# Fitting a nanobody to a putative Bacteroidota endonuclease

A binder at this site on a putative endonuclease from Bacteroidota faced two kinds of chemistry. Helix and strand residues presented hydrophobic side chains bordered by polar ones, while a glycine-rich stretch near the C-terminus offered mostly backbone. The problem was to cover the nonpolar surface without leaving polar groups buried and unpaired.

Target sequence: MYFVYIIFSTSHHRYYIGQTQDFDDRIIRHNSGYEKSTFPYRPWVLKCLITKTSRSEAMLLEKKLKNLNKQRLEMFIEKYGGRDEA

Starting nanobody (VHH) sequence: EVQLVESGGGLVQTGDSLRLSCAASGSTSPFFIMAWFRQAPGKQRELVARVTSGGETNYADFAKVRFTISRDTAKQTVYLQMSSLRPEDTAVYYCAVLEGLEYYWGQGTQVTVSS

All structures and outcomes here were computed, and none was measured. Residues are numbered sequentially along each chain, without an antibody numbering scheme. Every substitution was in the nanobody, and each candidate was built from and compared with the best design so far, called the reference.

In the starting model, Phe32 of the binder's CDR1 loop lay along the target's strand from Leu46 to Leu49. In CDR2, Arg50 formed a salt bridge with target Asp24. In CDR3, Leu101 rested against target Ile7, Ile27 and Trp44, and Tyr103 hydrogen-bonded to target Asp24.

## 1. Ser53Asn + Asn58Glu

This CDR2 pair was predicted to weaken binding greatly. Binder Ser53 had hydrogen-bonded to the backbone of target Arg83, and binder Asn58 had leaned on target Phe3. The candidate had no reliable pose, so its new contacts were unknown. A carboxylate beside an aromatic face may have been unfavorable, but either substitution could have been responsible.

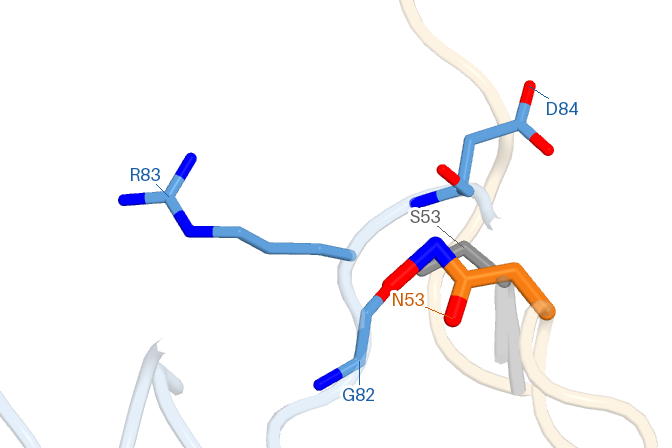
Ser53Asn, with the old side chain in gray, the new one in orange, and target Gly82, Arg83 and Asp84 in blue. These views use one predicted model apiece and draw its polar contacts as dashes; the text follows the consensus of the predictions, so the two can differ.

## 2. Phe32Ala + Ser53Trp + Leu101Ser

The candidate ranked far lower and could not be placed confidently on the target. Alanine removed the ring that covered target Leu46 to Leu49, serine replaced the leucine against target Ile7, Ile27 and Trp44, and tryptophan put bulk where a small hydroxyl had met the backbone of target Arg83. Lost hydrophobic burial was a plausible cause, though the effects could not be separated. The starting design remained the reference.

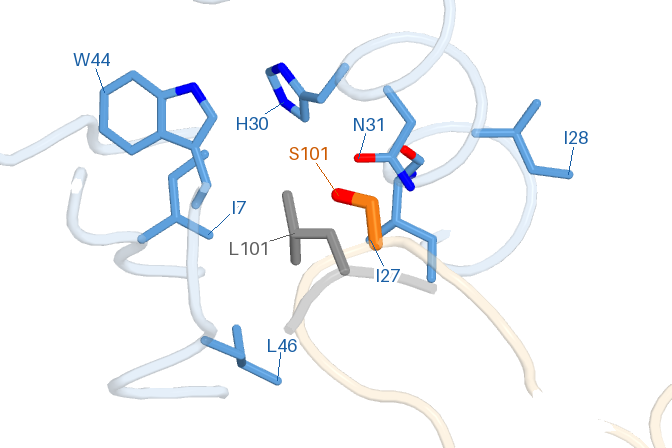
Leu101Ser, laid onto the reference pose, near target Ile7, Ile27, Trp44 and Leu46.

## 3. Glu56Gly

This CDR2 substitution was predicted to stabilize the complex, and it became the reference. The glutamate had hydrogen-bonded to target Thr51, including its backbone. Glycine gave that up and formed a backbone-to-backbone hydrogen bond with target Gly82. Nearby, binder Thr52 gained packing and a hydrogen bond with the same glycine, and binder Thr57 bonded through its backbone to target Asp84. Removing the side chain probably let CDR2 settle against the target's C-terminal loop.

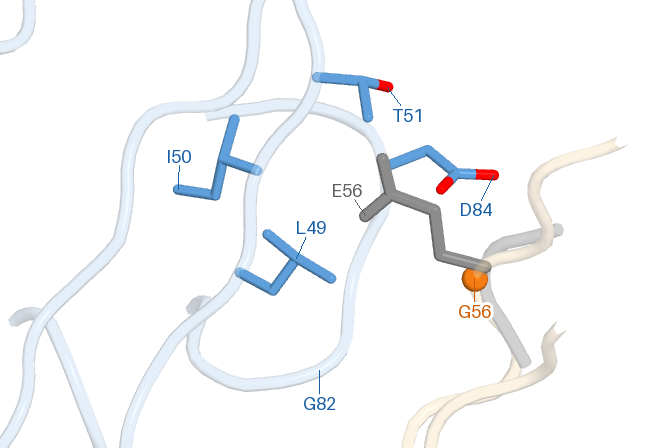
Glu56Gly with target Thr51, Gly82 and Asp84.

## 4. Gly54Gln + Asn58Gln

The resulting nanobody was expected to be a stronger binder, and both substitutions were carried forward. Binder Gly54 had only grazed target Gly82 and Arg83. Glutamine packed against both and hydrogen-bonded to the backbones of target Glu78, Gly81 and Gly82. Binder Gln58 kept the contact with target Phe3, while binder Ile33 lost its contact with target Phe23.

A long, neutral amide suits exposed backbone because it can both donate and accept hydrogen bonds. That made Gln54 the likelier contributor, although it was not tested alone.

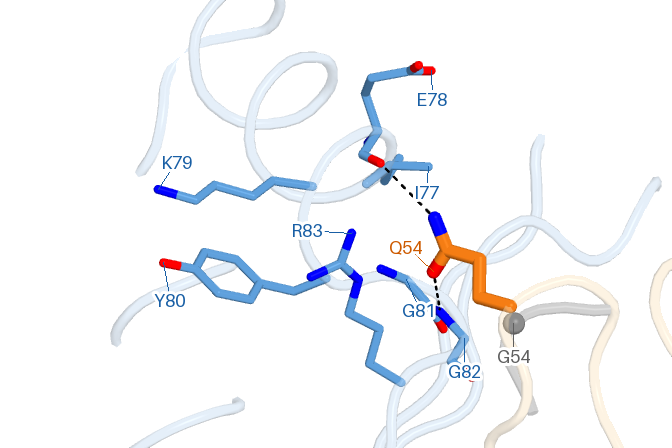
Gly54Gln with target Glu78, Gly81, Gly82 and Arg83.

## 5. Phe32Leu + Gln54Gly + Gly100Asn

Together these were predicted to destabilize the complex severely. Binder Leu32 still met target Leu46, Lys47 and Cys48 but no longer reached Gly81 or Gly82. Glycine at binder position 54 kept only a backbone hydrogen bond with target Gly82, and Asn100 in CDR3, like the glycine before it, made only glancing contact. Binder Ile33 picked up target Phe23 and Leu49, which apparently did not make up for the looser hold on the C-terminal loop.

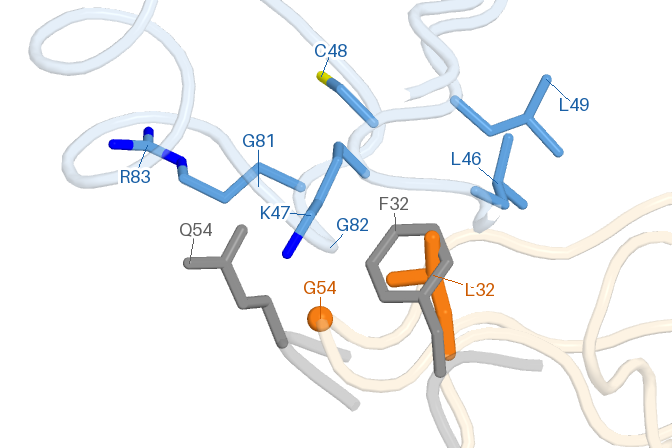
Phe32Leu and Gln54Gly with target Leu46 to Leu49 and Gly81 to Arg83.

## 6. Gln54Tyr + Gly100Thr + Leu101Asp

Much weaker binding was predicted, and no dependable pose emerged. Tyrosine replaced the amide that had bonded to the target's backbone, and threonine added a branched side chain where binder Gly100 had brushed target Asn31 and Trp44. Aspartate put a charge in place of the leucine among target Ile7, Ile27, Trp44 and Leu46. Burying a carboxylate is costly, which made it a reasonable but unproven suspect.

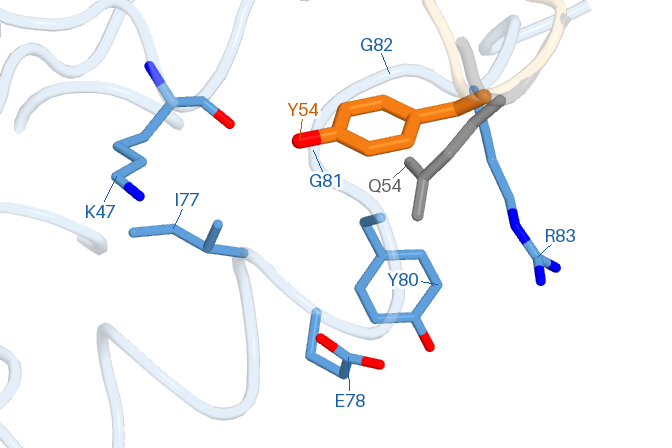
Gln54Tyr, laid onto the reference pose, near target Glu78, Gly81, Gly82 and Arg83.

## 7. Phe32Leu + Arg50Lys

This candidate ranked far below the reference, with its position on the target left uncertain. Leucine kept the hydrophobic character of binder Phe32 but lacked its broad ring. Lysine kept the charge of binder Arg50 but lacked the flat guanidinium group that can grip a carboxylate such as target Asp24. Shape may have mattered at either position.

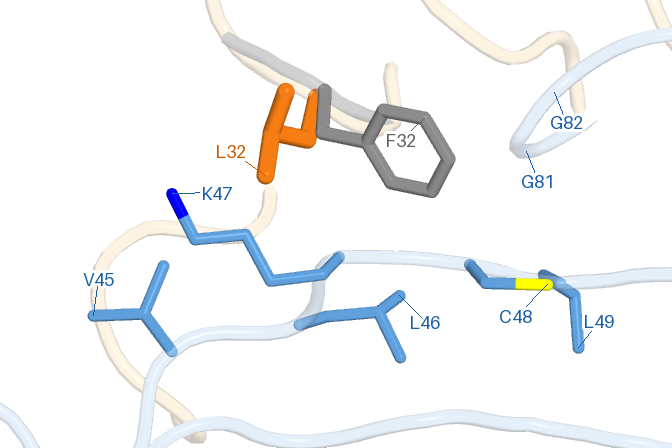
Phe32Leu, laid onto the reference pose, near target Leu46 to Leu49, Gly81 and Gly82.

## 8. Ser53Asn

On its own, Ser53Asn was predicted to weaken binding, and it was not kept. In this reference, binder Ser53 had no steady target contact. Asparagine hydrogen-bonded to the backbone of target Gly81, but the pose shifted. Binder Phe32 lost its packing on target Gly82, and binder Thr52 lost its hydrogen bond there. Binder Ile33 traded target Leu46 for Phe23 and Leu49, and Thr52 also met that leucine. The new bond seemed to come at the expense of more useful contacts.

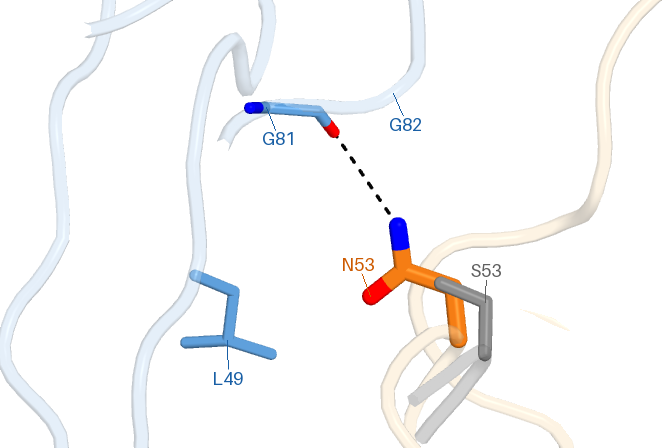
Ser53Asn, with the reference binder laid onto the new pose, near target Leu49, Gly81 and Gly82.

## 9. Ser29Glu + Ser53Asn + Leu98Ile

This combination was predicted to bind more tightly and became the reference. Neither Glu29 in CDR1 nor Asn53 made steady target contact, like the serines they replaced. In CDR3, Ile98 packed against target Phe23 and Leu46 as leucine had.

The gains appeared elsewhere. Binder Phe32 reached target Leu49, binder Gly100 formed a backbone-to-backbone hydrogen bond with target Leu46, and binder Leu101 added packing on target His30. The branched isoleucine may have adjusted how CDR3 sat, but no substitution could be credited individually. Asn53, unfavorable alone, was at least tolerated in this company.

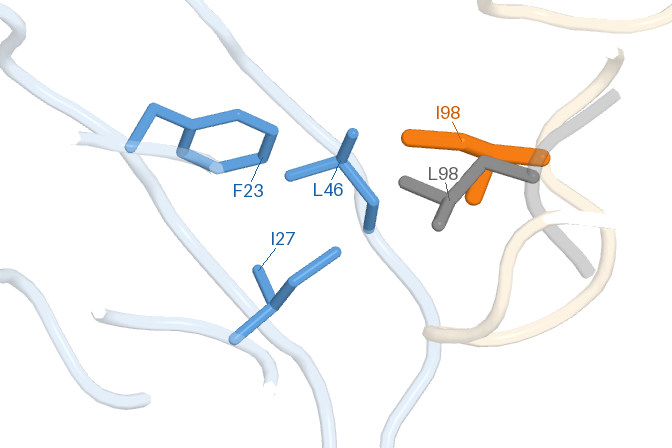
Leu98Ile with target Phe23, Ile27 and Leu46.

## 10. Leu101His

Histidine here was predicted to destabilize the complex sharply, leaving no trustworthy pose. Binder Leu101 had nestled among target Ile7, Ile27, His30, Trp44 and Leu46, with its backbone bonded to Asn31 and Trp44. A flat, polar imidazole probably suited this largely nonpolar pocket poorly. This lone substitution supported the suspicion raised by the serine and aspartate candidates that the position needed a hydrophobic side chain.

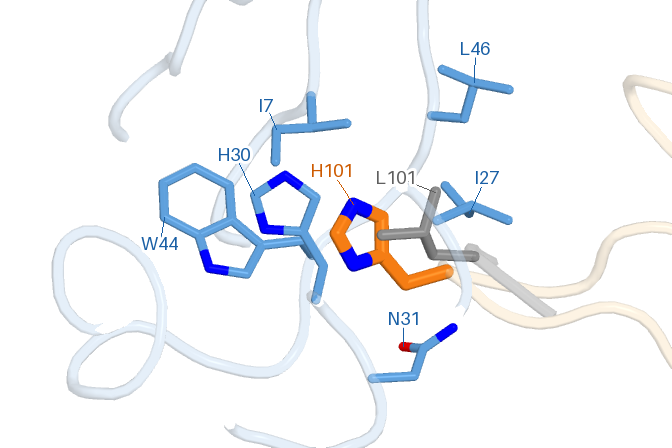
Leu101His with target Ile7, Ile27, His30, Asn31, Trp44 and Leu46.

## 11. Phe32Tyr + Gly55Leu

The pair ranked much lower. Binder Tyr32 retained packing on target Leu46 to Cys48 and hydrogen-bonded to the backbones of Leu49 and Gly82, but lost phenylalanine's packing on Leu49, Gly81 and Gly82. Leu55 in CDR2 made no steady contact where glycine had skimmed target Gly82 and Asp84.

Binder Gln54 exchanged packing on target Arg83 for Gly81, while binder Ile98 and Leu101 lost target Leu46 and His30, respectively. Either the added hydroxyl or the loss of a flexible glycine could have disturbed the fit.

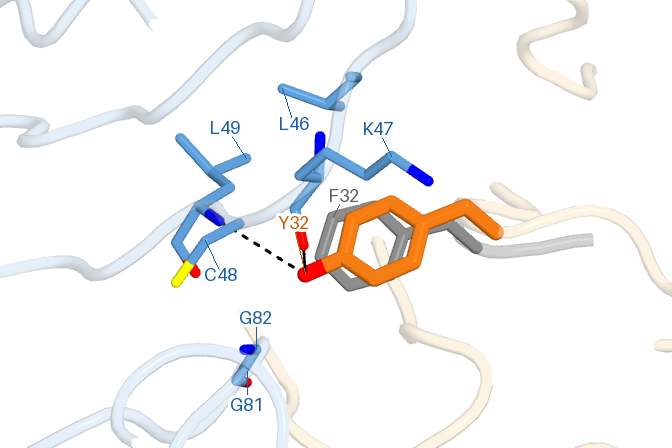
Phe32Tyr with target Leu46 to Leu49, Gly81 and Gly82.

## 12. Phe32Tyr + Gly56Tyr

With these tyrosines, the nanobody was expected to be a far weaker binder. Binder Tyr32 hydrogen-bonded to the backbone of target Leu49 and reached Arg83, but left Lys47 and Gly82. Binder Tyr56 lost glycine's backbone bond to target Gly82 and scarcely met Thr51. Binder Thr52 also let go of target Gly82, and binder Gln54 lost its bond to target Glu78. Bulk at position 56 may have pushed CDR2 away, although Tyr32 could have shared the blame.

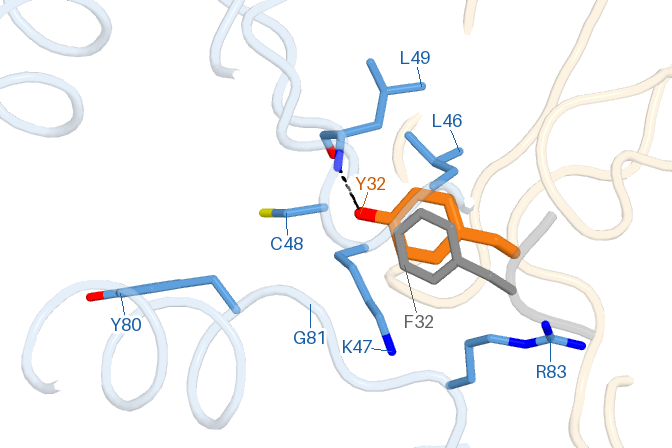
Phe32Tyr with target Leu46 to Leu49, Gly81 and Arg83.

## 13. Gln54Gly + Gln58Asn

Restoring these starting residues was predicted to weaken binding. Binder Asn58 packed on target Phe3 just as glutamine had, whereas binder Gly54 lost the hydrogen bonds to target Glu78, Gly81 and Gly82 and kept only slight contact with the loop. This mirrored candidate 4 and again pointed to Gln54, without separating it from position 58.

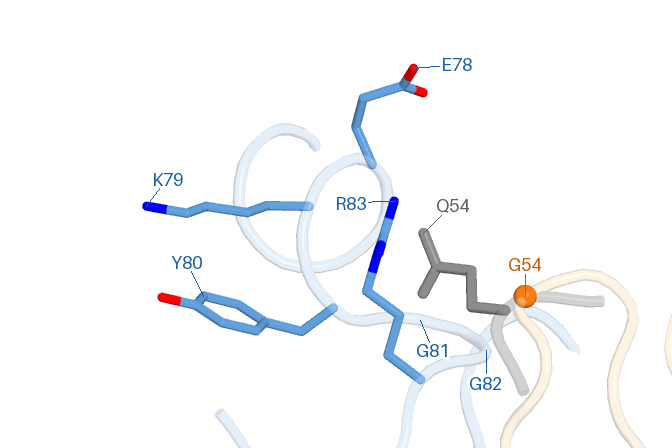
Gln54Gly with target Glu78, Gly81, Gly82 and Arg83.

## 14. Gln54Ala + Gly56Tyr + Ile98Phe

A large loss of binding strength was predicted. Binder Ala54 had no amide to offer the target's backbone and only brushed target Glu85. Binder Tyr56 packed on target Thr51 instead of bonding to Gly82, and binder Phe32 and Thr52 lost that glycine too. Binder Phe98 added target Ile27 to its contacts with Phe23 and Leu46, but any benefit was apparently outweighed by the release of the C-terminal loop.

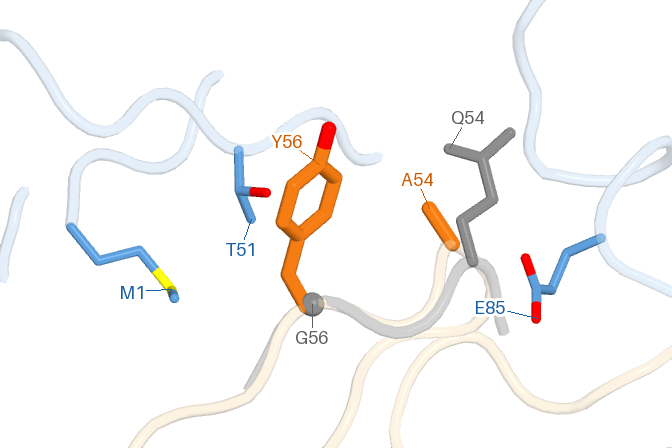
Gln54Ala and Gly56Tyr, with the reference binder laid onto the new pose, near target Met1, Thr51 and Glu85.

## 15. Phe32Arg + Thr57Asn + Tyr103Phe

This candidate ranked far lower, and its pose was too uncertain to interpret. Arginine brought a charge to the ring's place along target Leu46 to Leu49, and phenylalanine removed the hydroxyl of binder Tyr103, the likely partner of target Asp24. Binder Thr57 had bonded to target Asp84 through its backbone, so the effect of asparagine was harder to anticipate. The individual costs remained unknown.

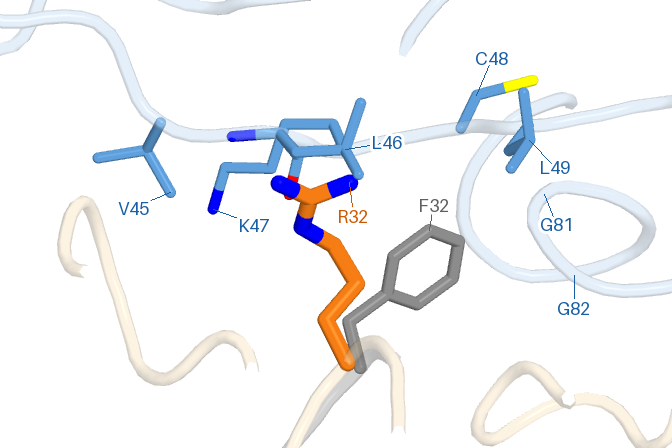
Phe32Arg, laid onto the reference pose, near target Leu46 to Leu49, Gly81 and Gly82.

## 16. Phe32Trp

The larger ring was predicted to make the nanobody bind much more weakly. Binder Trp32 still covered target Leu46 to Leu49, but it exchanged Gly81 and Gly82 for Arg83, and the pose shifted. Binder Glu29 gained a salt bridge and Pro30 a backbone hydrogen bond with target Arg83, while binder Ile33 met target Phe23. However, binder Thr52 lost target Gly82, and binder Gln54 lost its bond to target Glu78. The indole seemed too large to fit while CDR2 held the loop.

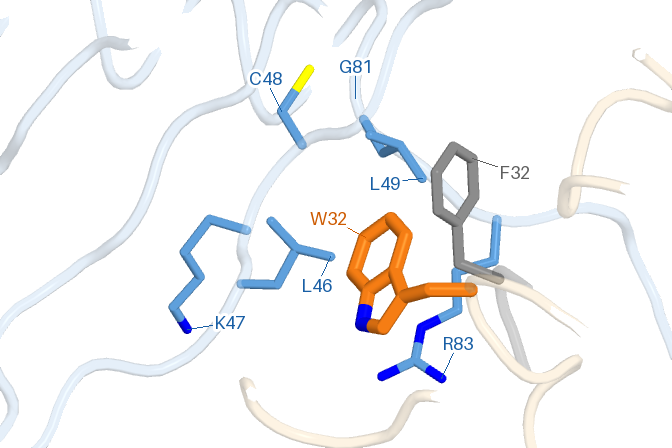
Phe32Trp, with the reference binder laid onto the new pose, near target Leu46 to Leu49, Gly81 and Arg83.

## 17. Gln54Gly + Gly56Ser + Gln58Asn

These substitutions were predicted to destabilize the complex, so the reference stood. Binder Gly54 again lacked glutamine's hydrogen bonds, and binder Asn58 stayed on target Phe3. Binder Ser56 preserved the backbone bond to target Gly82, packed on Arg83 and hydrogen-bonded to Asp84, though binder Thr57 lost its own bond to that aspartate and binder Leu101 lost target Leu46. Serine appeared to fit where tyrosine had not, but it did not rescue the reversions seen in candidate 13.

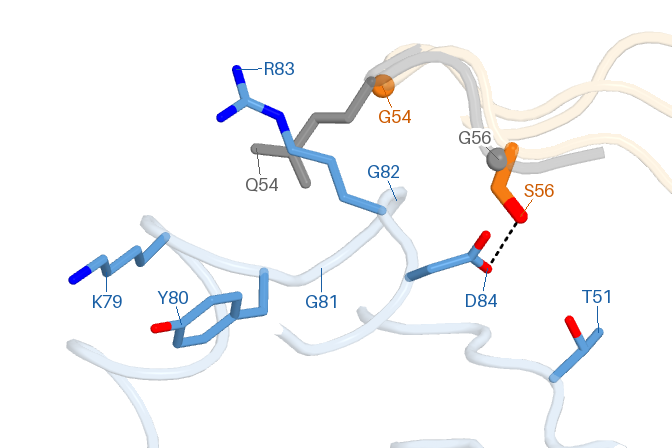
Gln54Gly and Gly56Ser with target Gly81, Gly82, Arg83 and Asp84.

## The final design

Candidate 9 was the best overall, carrying Ser29Glu + Ser53Asn + Gly54Gln + Glu56Gly + Asn58Gln + Leu98Ile. It was predicted to bind far more tightly than the starting nanobody, and its interface was modelled with confidence.

Final sequence: EVQLVESGGGLVQTGDSLRLSCAASGSTEPFFIMAWFRQAPGKQRELVARVTNQGGTQYADFAKVRFTISRDTAKQTVYLQMSSLRPEDTAVYYCAVIEGLEYYWGQGTQVTVSS

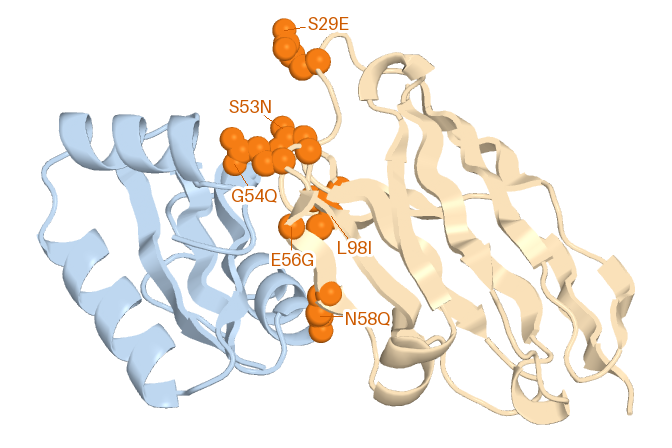
The final complex, with the target in pale blue, the binder in pale orange, and side chains that differ from the start as orange spheres.

## What the predictions favored at this site

The predictions favored well-fitted hydrophobic side chains at binder positions 32 and 101. Phe32 bridged the target's Leu46 to Leu49 strand and its Gly81 and Gly82, and Leu101 filled the pocket around target Ile7, Ile27 and Trp44. Every candidate that replaced either ranked far lower, with Phe32Trp and Leu101His showing this in isolation. Binder Ile98 added aliphatic packing on target Phe23 and Leu46.

Against the target's C-terminal loop, the models favored backbone hydrogen bonding, with a long amide at binder position 54, glycine at 56, and Thr52 and Thr57 alongside. Binder Arg50 and Tyr103 paired with target Asp24 and seemed worth retaining, although neither was changed alone.

The changes to avoid were polarity at binder position 101, a larger or smaller side chain at 32, bulk at 56 and loss of the amide at 54. New contacts generally did not pay off in the predictions when they loosened the binder's hold on target Gly82.